The starting design was a 115-residue nanobody that sat against a largely helical surface of its target, a reverse transcriptase zinc-binding domain-containing protein from Absidia glauca, possibly represented here by a single domain. All structures and binding effects are model predictions, and experiments might show otherwise.

Target: MWYKAMLQKLPTRLLFHQMGIIDSPACLLCRADIEDMDHLLATCSIRWEIWVSALSLYYPDLSFVPSDILTTIQLFPIPSSILNHKRFYTILSTIQWCIWKAYWNFVFDRQPVRLPAILKTVITNVSVLLSPALDTGD

Starting nanobody: QVQLQESGGGLVQPGGSLRLSCAASGSDEEIYIMGWYRQPPGKQREWVATILIEGITKYADSVKGRFAISRDNAKNTVYLQMNDLKPEDTAVYYCNAPHRGRRSWGQGTQVTVSS

Computed backbone of the complex, before any changes:
């Protein structure tokens, strides 16, 4: 479950630039847009490709836009087509964690973003978190 | 922008088999996930099967054990082997691939299972 007070305090590059700490608010990952909160969570083109790919593994019949993810992170509303809210939050939280780890590895360890590896990690972690028999055949 | 072309549909008797193909073109980048969907007459499009670039597969319960999805990564082509076909499998079959934050659809291929 996302904590709203934590989201308001996430250290975006836009925030650090406004505080005079860094010279540019540009996203280090895509290098094309300003890294505000929405960008850090979902709207980055690199991050959004990961979101769409990972979500299609578990919700192949649904289409998502970035606002769906941003709204759900704030706890409301969950799309009405989603019946199992716990499963949905588990999958979303896992994807967000994997995106965050890919960002960390890219920025601090100079590791390229590799979608197949990220998707394998999502599959593995979701299976563990939805264990034992409640891993609904994902 | 990726372009998807389905083929292999047709008329078949119950218990018969068909093999569908979906070729993806128009992108230099690898397509990590490809899937098959179908739209039965008068019903909404529904998911059938998904395959990842590394061969991991998932199936809808209604087709498990009868359908097999596979891919040829060198050709960016996905196949759906449909065995033991039933009248309820009658539908337009579409392939789909999420790519660059979008989901691309083919034009579809008609499968008709009729006794």
């Amino acid at each position: 479950m996302w904590y709203k007070a934590m989201l308001q305090k996430l250290p975006t590059r836009l925030l650090f630039h406004q505080m005079g700490i860094i010279d540019s608010p540009a996203c280090l990952l895509c290098r094309a847009d300003i890294e505000d909160m929405d960008h850090l969570l979902a709207t980055c083109s690199i991050r959004w490709e990961i979101w769409v790919s990972a979500l299609s593994l578990y919700y192949p019949d649904l289409s998502f836009v970035p606002s769906d993810i941003l709204t759900t992170i704030q706890l409301f509303p969950i799309p009405s087509s989603i019946l199992n809210h716990k499963r949905f939050y588990t999958i979303l939280s896992t994807i967000q964690w994997c995106i965050w780890k890919a960002y960390w590895n890219f920025v601090f360890d100079r590791q390229p973003v590799r979608l197949p590896a990220i998707l394998k990690t999502v599959i593995t972690n979701v299976s563990v978190l939805l264990s034992p028999a409640l891993d609904t055949g994902d | 922008q990726v372009q998807l072309q389905e083929s292999g549909g047709g008329l078949v008797q119950p218990g018969g088999s068909l093999r569908l193909s979906c070729a993806a073109s128009g992108s230099d980048e690898e397509i990590y996930i490809m899937g098959w969907y179908r739209q039965p007459p008068g019903k909404q499009r529904e998911w059938v099967a998904t395959i990842l670039i590394e061969g991991i597969t998932k199936y809808a319960d209604s087709v498990k054990g009868r359908f097999a999805i596979s891919r040829d990564n060198a050709k960016n082509t996905v196949y759906l082997q449909m065995n033991d076909l039933k009248p309820e499998d009658t539908a337009v079959y579409y392939c789909n691939a999420p790519h660059r934050g979008r989901r691309s659809w083919g034009q579809g291929t008609q499968v008709t299972v009729s006794s």

Residues are numbered sequentially along each chain, without an antibody numbering scheme. In CDR1, Tyr32 and Ile33 lay against the target's Leu57, Leu115, Pro116 and Leu119, while Glu29 sat near the target's similarly charged Glu49. In CDR2, Glu54 touched the target's Pro116 and Lys120, and Lys58 hydrogen-bonded to the backbone of its Leu57. Framework residues Tyr37 and Trp47 held the target's Pro60–Asp61 loop, and CDR3 added hydrogen bonds through Gly101 and Arg103.

The first design carried R103L, replacing a CDR3 arginine that hydrogen-bonded to the backbone of the target's Pro60 and Leu62. In the prediction, this swap disfavored complex formation, and the starting design remained the parent sequence. The variant could not be placed reliably on the target, perhaps because leucine offers exposed backbone carbonyls no hydrogen-bond donor.

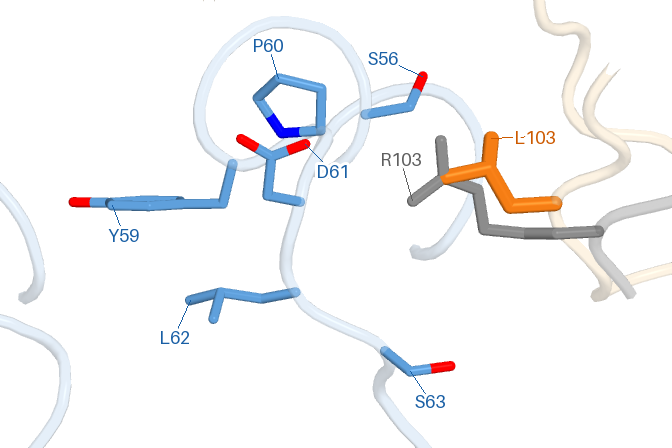
R103L beside the target's Pro60, Asp61 and Leu62, with the old side chain in gray, the new one in orange and target residues in blue. Dashes in these pictures mark polar contacts in a single prediction; some don't hold up in repeat predictions, and the text doesn't count them.

The swap T50M changed a CDR2 threonine that made no consistent contact with the target. Its predicted effect on binding was positive, and it entered the parent sequence. Met50 reached the target's Leu57 and Pro60, suggesting that the longer, flexible side chain covered nonpolar surface beyond the reach of threonine.

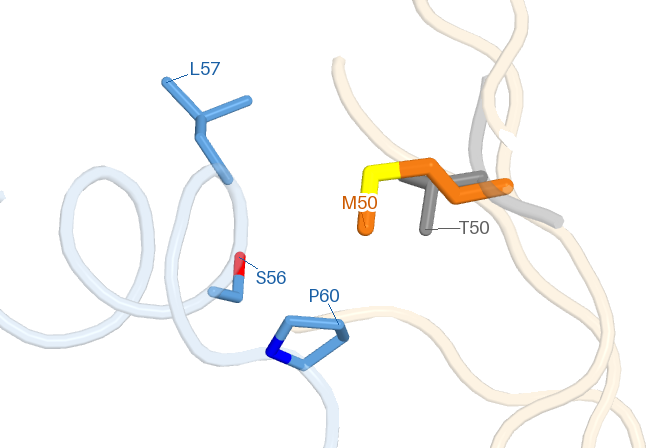
T50M with the target's Ser56, Leu57 and Pro60.

In CDR3, G101V replaced a glycine that now only grazed the target's Trp48, Glu49 and Val52. Swapping in valine was predicted to leave an about equally good binder, and it was not kept. Val101 rested against the target's Trp48, and the binder's Pro98 and His99 met the target's Ser56 and Ser53. However, Tyr37 lost its packing against the target's Pro60, and Lys58 and Arg103 lost their bonds to the target's backbone, so gains and losses may have cancelled.

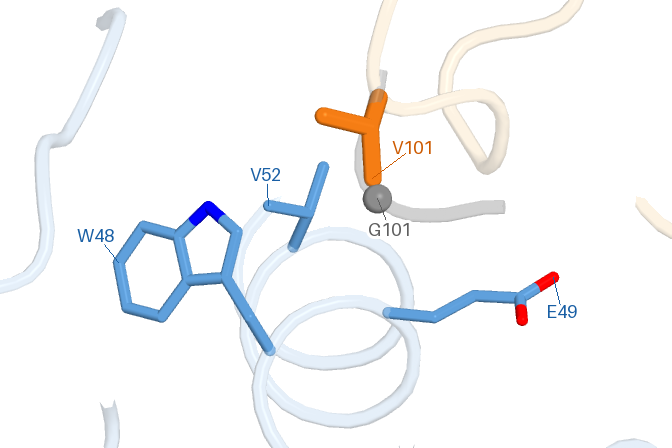
G101V with the target's Trp48, Glu49 and Val52.

Another design combined Y32R, at the tyrosine lying against the target's Pro116, with G101N at the same lightly engaged glycine. This variant was expected to bind far more weakly than the parent sequence and was dropped. No dependable binding arrangement emerged, and this design alone could not divide the blame between the swaps.

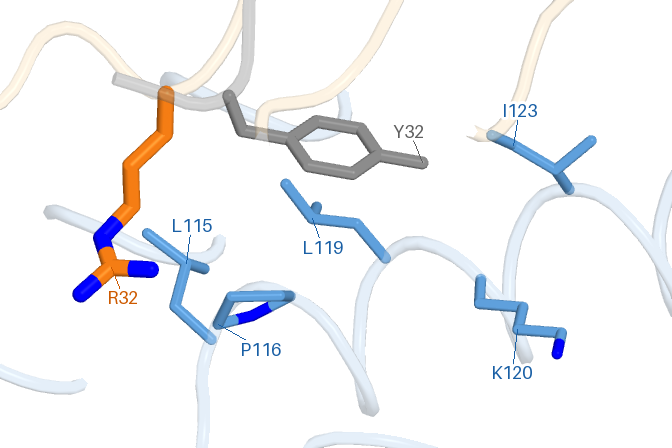
Y32R with the target's Leu115, Pro116, Leu119 and Lys120.

M50F and L52F together put aromatic rings into CDR2, where Met50 had touched the target's Leu57 and Pro60, and Leu52 its Leu57. Bearing both, the nanobody bound with roughly unchanged predicted strength, and neither was retained. It sat differently, with Phe50 against the target's Leu57, Tyr58 and Ile123, and Phe52 against its Lys120 and Ile123. The larger rings apparently traded one nonpolar fit for another.

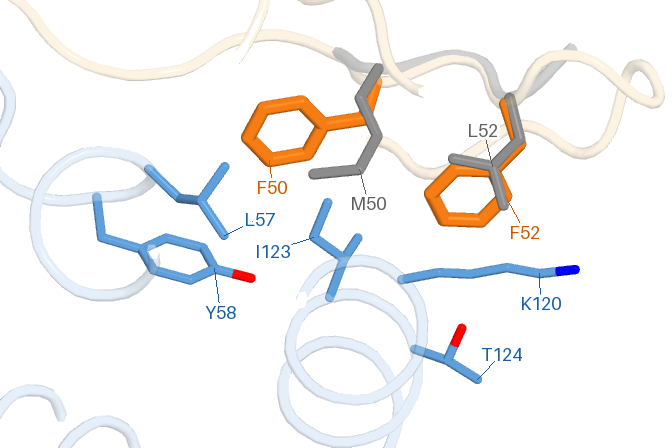
M50F and L52F with the target's Leu57, Tyr58, Lys120 and Ile123, the old binder laid onto the new pose.

Y32R was then made alone, again removing the ring that met the target's Pro116. The prediction was that it strongly disfavored complex formation, so it was discarded. The binder again had no reliable placement, showing that this swap could do the damage without G101N. Arginine may be a poor substitute for a ring against proline, and it brings positive charge toward the target's Lys120.

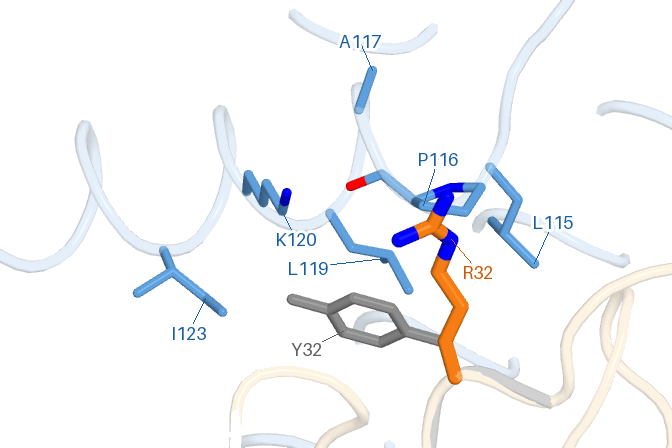
Y32R with the target's Leu115, Pro116, Leu119 and Lys120, the variant laid onto the earlier design's pose.

Next door, I33V shortened a side chain that lay against the target's Ser53, Leu57 and Leu119. The computed effect on binding was strongly negative, and Ile33 stayed. The variant found no convincing position on the target. Valine is just one carbon smaller, so the result suggests a close fit that depended on the full reach of isoleucine.

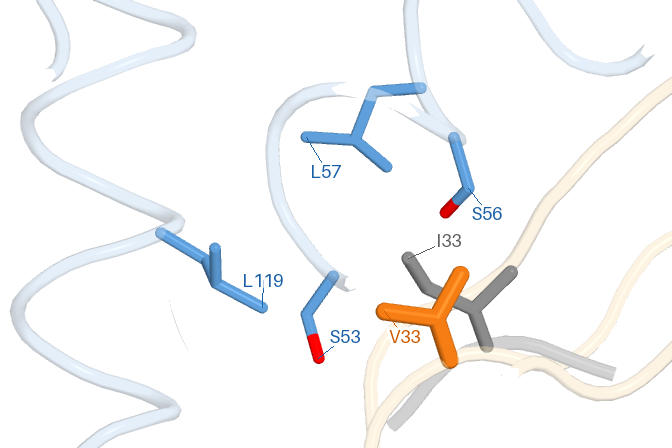
I33V with the target's Ser53, Leu57 and Leu119.

The pair Y32F and R100H removed the hydroxyl from the tyrosine at the target's Pro116 and replaced a CDR3 arginine that brushed its Glu49. Swapping in both left a weaker predicted binder, and the parent sequence stood. Phe32 touched the target's Leu115 and Pro116, while His100 made a backbone hydrogen bond with its Glu49. These contacts did not explain the decline, which could have come from either swap.

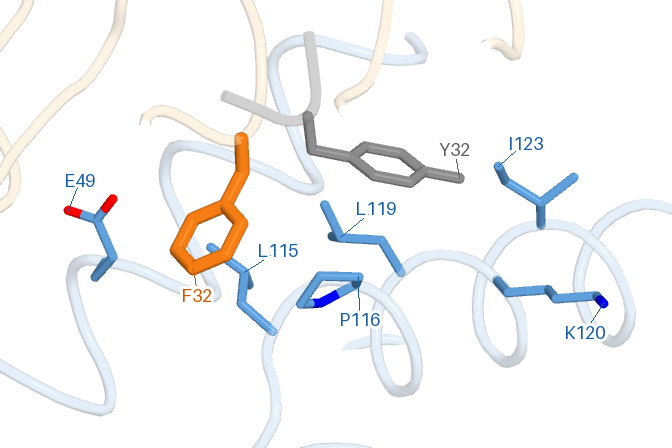
Y32F with the target's Glu49, Leu115, Pro116 and Leu119.

L52D put a carboxylate in place of the CDR2 leucine that rested on the target's Leu57. The variant was expected to show much weaker binding than the parent sequence and was set aside. Its position on the target was uncertain. Burying a charge against nonpolar surface is costly, which would explain why this position accepted phenylalanine, alongside M50F, but not aspartate.

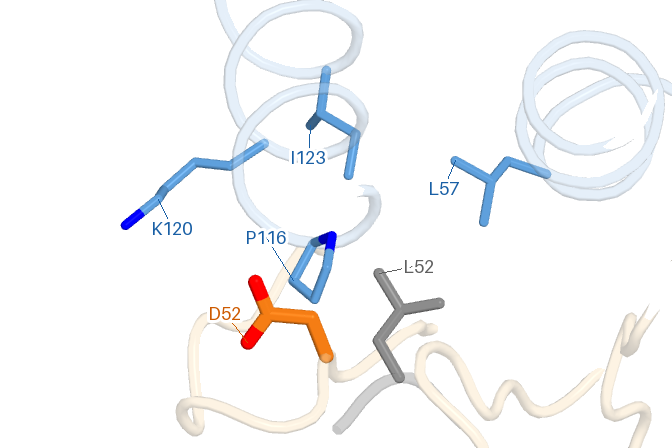
L52D with the target's Leu57, Pro116, Lys120 and Ile123.

R103L was repeated with Met50 present, where Arg103 bonded to the backbone of the target's Pro60. Bearing this substitution, the nanobody was predicted to bind far less strongly, and the arginine was kept. Once more no trustworthy complex formed. The missing bond may not be the whole reason, since the G101V design had lost it with little consequence; leucine may also have unsettled CDR3.

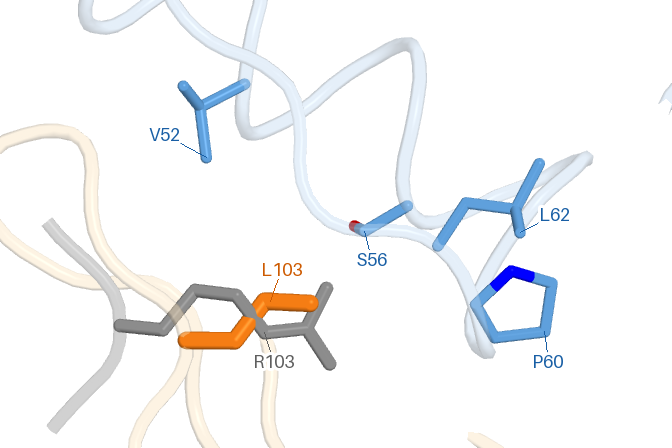
R103L with the target's Val52, Ser56, Pro60 and Leu62.

P98Q replaced a CDR3 proline that only skimmed the target's Val52 and Ser56. In the model, it favored complex formation, and it joined Met50 in the parent sequence. Gln98 hydrogen-bonded to the target's Ser56. Around the target's Leu57, Lys58 exchanged its hydrogen bond for packing, and Ile33 lost contact. Glutamine probably helped by reaching a helix that proline had hardly engaged.

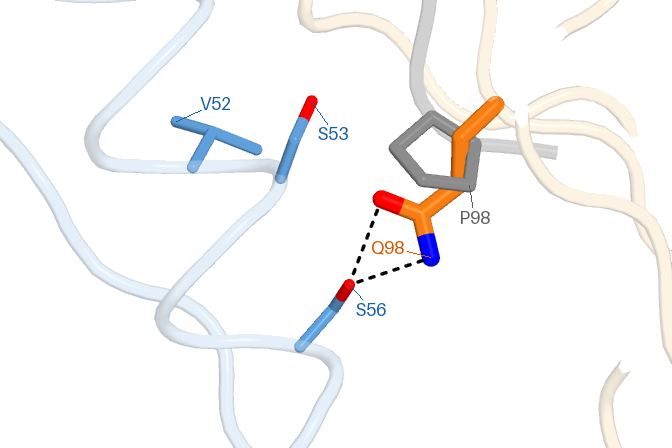
P98Q with the target's Val52, Ser53 and Ser56.

G101W placed the largest side chain at the glycine bordering the target's Glu49 and Val52. Its effect on binding was computed to be sharply negative, and it was rejected. Trp101 touched the target's Ser45 instead. Since valine had been tolerated, the likely difficulty was the bulk of the indole rather than any strict need for glycine.

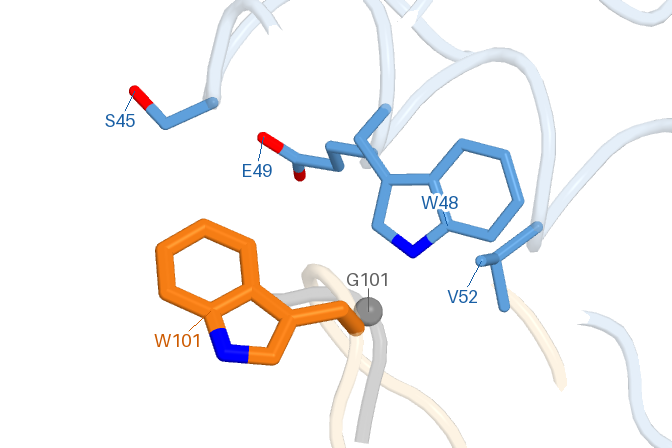
G101W with the target's Ser45, Trp48, Glu49 and Val52.

The following design paired Y32E with Q98L. Tyr32 had been covering the target's Leu115, Pro116 and Leu119, and Gln98 bonding to its Ser56. Swapping in the two gave a stronger predicted binder, which became the parent sequence. Leu98 settled against the target's Val52 and Ser53. Glu32 kept contact with the target's Leu115 but lay near its negatively charged Glu49, and Arg103 lost its bond to the target's Pro60. Nonpolar packing by Leu98 may have outweighed these apparent costs, although neither swap was tested alone.

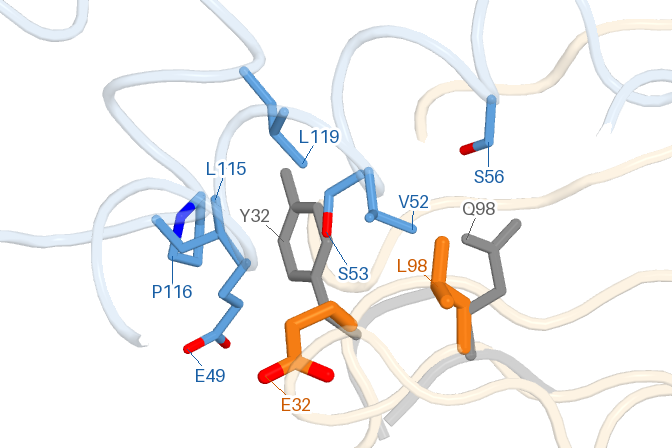
Y32E and Q98L with the target's Glu49, Val52, Ser53, Ser56 and Leu115.

The reversion M50T removed the methionine lying across the target's Leu57 and Pro60. This variant was expected to bind about as well as the parent sequence, which kept Met50. Thr50 again made no lasting contact. The earlier advantage of methionine evidently depended on context, perhaps mattering less once positions 32 and 98 had changed.

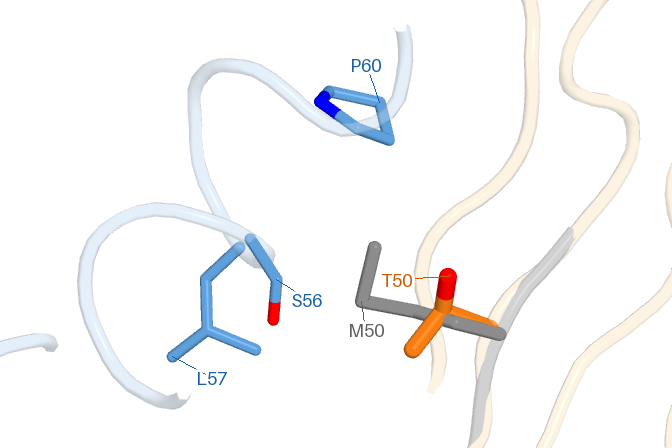
M50T with the target's Ser56, Leu57 and Pro60.

E32R and G101N were then combined, reversing the charge of the residue near the target's Glu49 and Leu115 and replacing the glycine at the fringe of its Glu49 and Val52. With both substitutions, the nanobody was modelled as binding far less strongly, and neither was carried forward. No reliable placement was found, so there were no contacts to explain the loss.

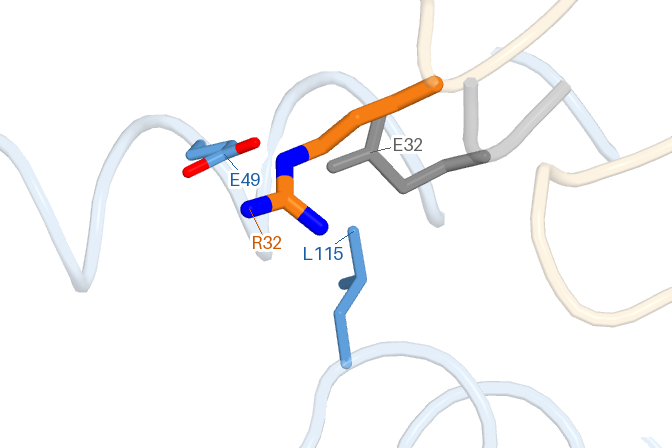
E32R with the target's Glu49 and Leu115.

E32R by itself changed only the glutamate that touched the target's Leu115 and lay close to its Glu49. It was predicted to disfavor complex formation and was not adopted. Arg32 still met the target's Leu115, but the binder's Ile53 lost contact with the target's Pro116. Removing an apparent charge repulsion therefore did not help, possibly because the longer arginine disturbed neighboring packing. The decline was milder than with G101N included, implying that asparagine had added harm of its own.

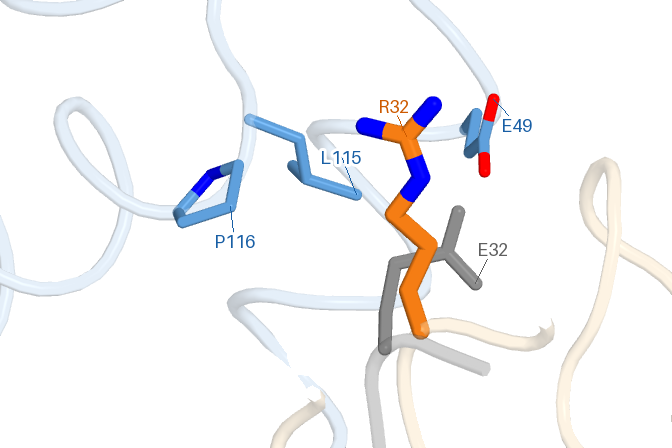
E32R with the target's Glu49, Leu115 and Pro116.

Another design joined E32R, at that same glutamate, to I31L, at a CDR1 isoleucine with no regular target contact. The predicted effect on binding was negative, and the parent sequence was unchanged. Leu31 also stayed clear of the target, Arg32 touched the target's Leu115 and Pro116, and Arg100 gained a backbone hydrogen bond with its Glu49. These contacts did not account for the loss, though it resembled that of E32R alone.

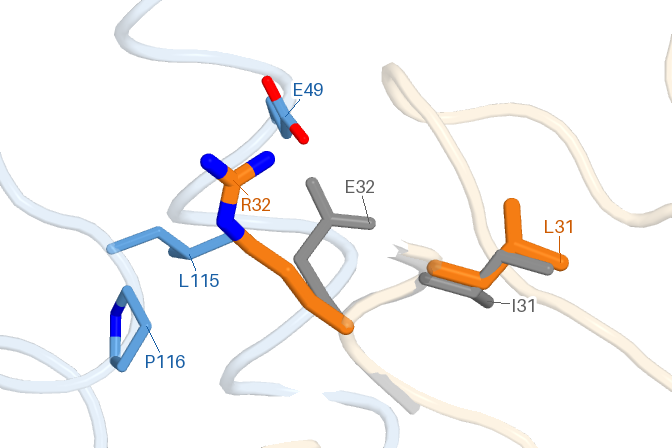
E32R and I31L with the target's Glu49, Leu115 and Pro116.

The best design overall differed from the start by Y32E, T50M and P98L. It was predicted to bind far better than the starting nanobody, although its modelled interface was only moderately certain.

Final nanobody: QVQLQESGGGLVQPGGSLRLSCAASGSDEEIEIMGWYRQPPGKQREWVAMILIEGITKYADSVKGRFAISRDNAKNTVYLQMNDLKPEDTAVYYCNALHRGRRSWGQGTQVTVSS

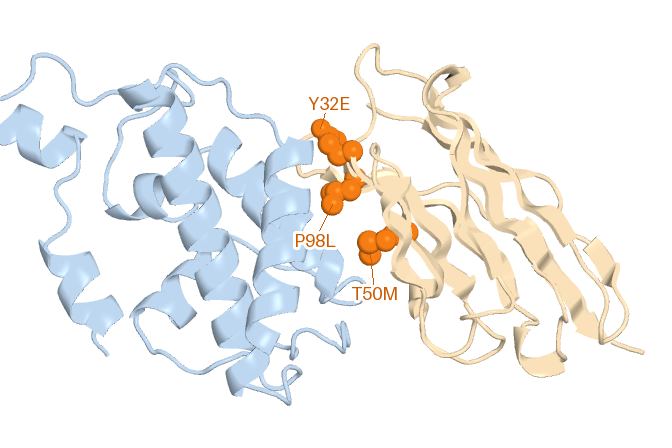
The whole final complex, with the target in pale blue, the binder in pale orange and side chains that differ from the start as orange spheres.

For this target, the predictions favored mainly nonpolar coverage of the helices, with hydrogen bonds at the adjoining loop. The binder's Tyr37 and Trp47 held the target's Pro60 and Asp61. In CDR2, Leu52 covered the target's Leu57 and Leu119, Lys58 also met its Leu57, Ile53 and Glu54 met its Pro116, and Ile56 reached its Ile123. Binder position 33 preferred isoleucine to valine, and position 52 suited a hydrophobic side chain. Position 98 did better with a side chain able to reach the target's Val52–Ser56 stretch, either glutamine or, together with Glu32, leucine. Methionine at position 50 helped early but later proved dispensable.

The predictions argued against arginine at binder position 32, despite the target's nearby Glu49, and against aspartate at 52 and tryptophan or probably asparagine at 101. They also favored keeping Arg103 over leucine, although that was tested only while the arginine still bonded to the target's loop.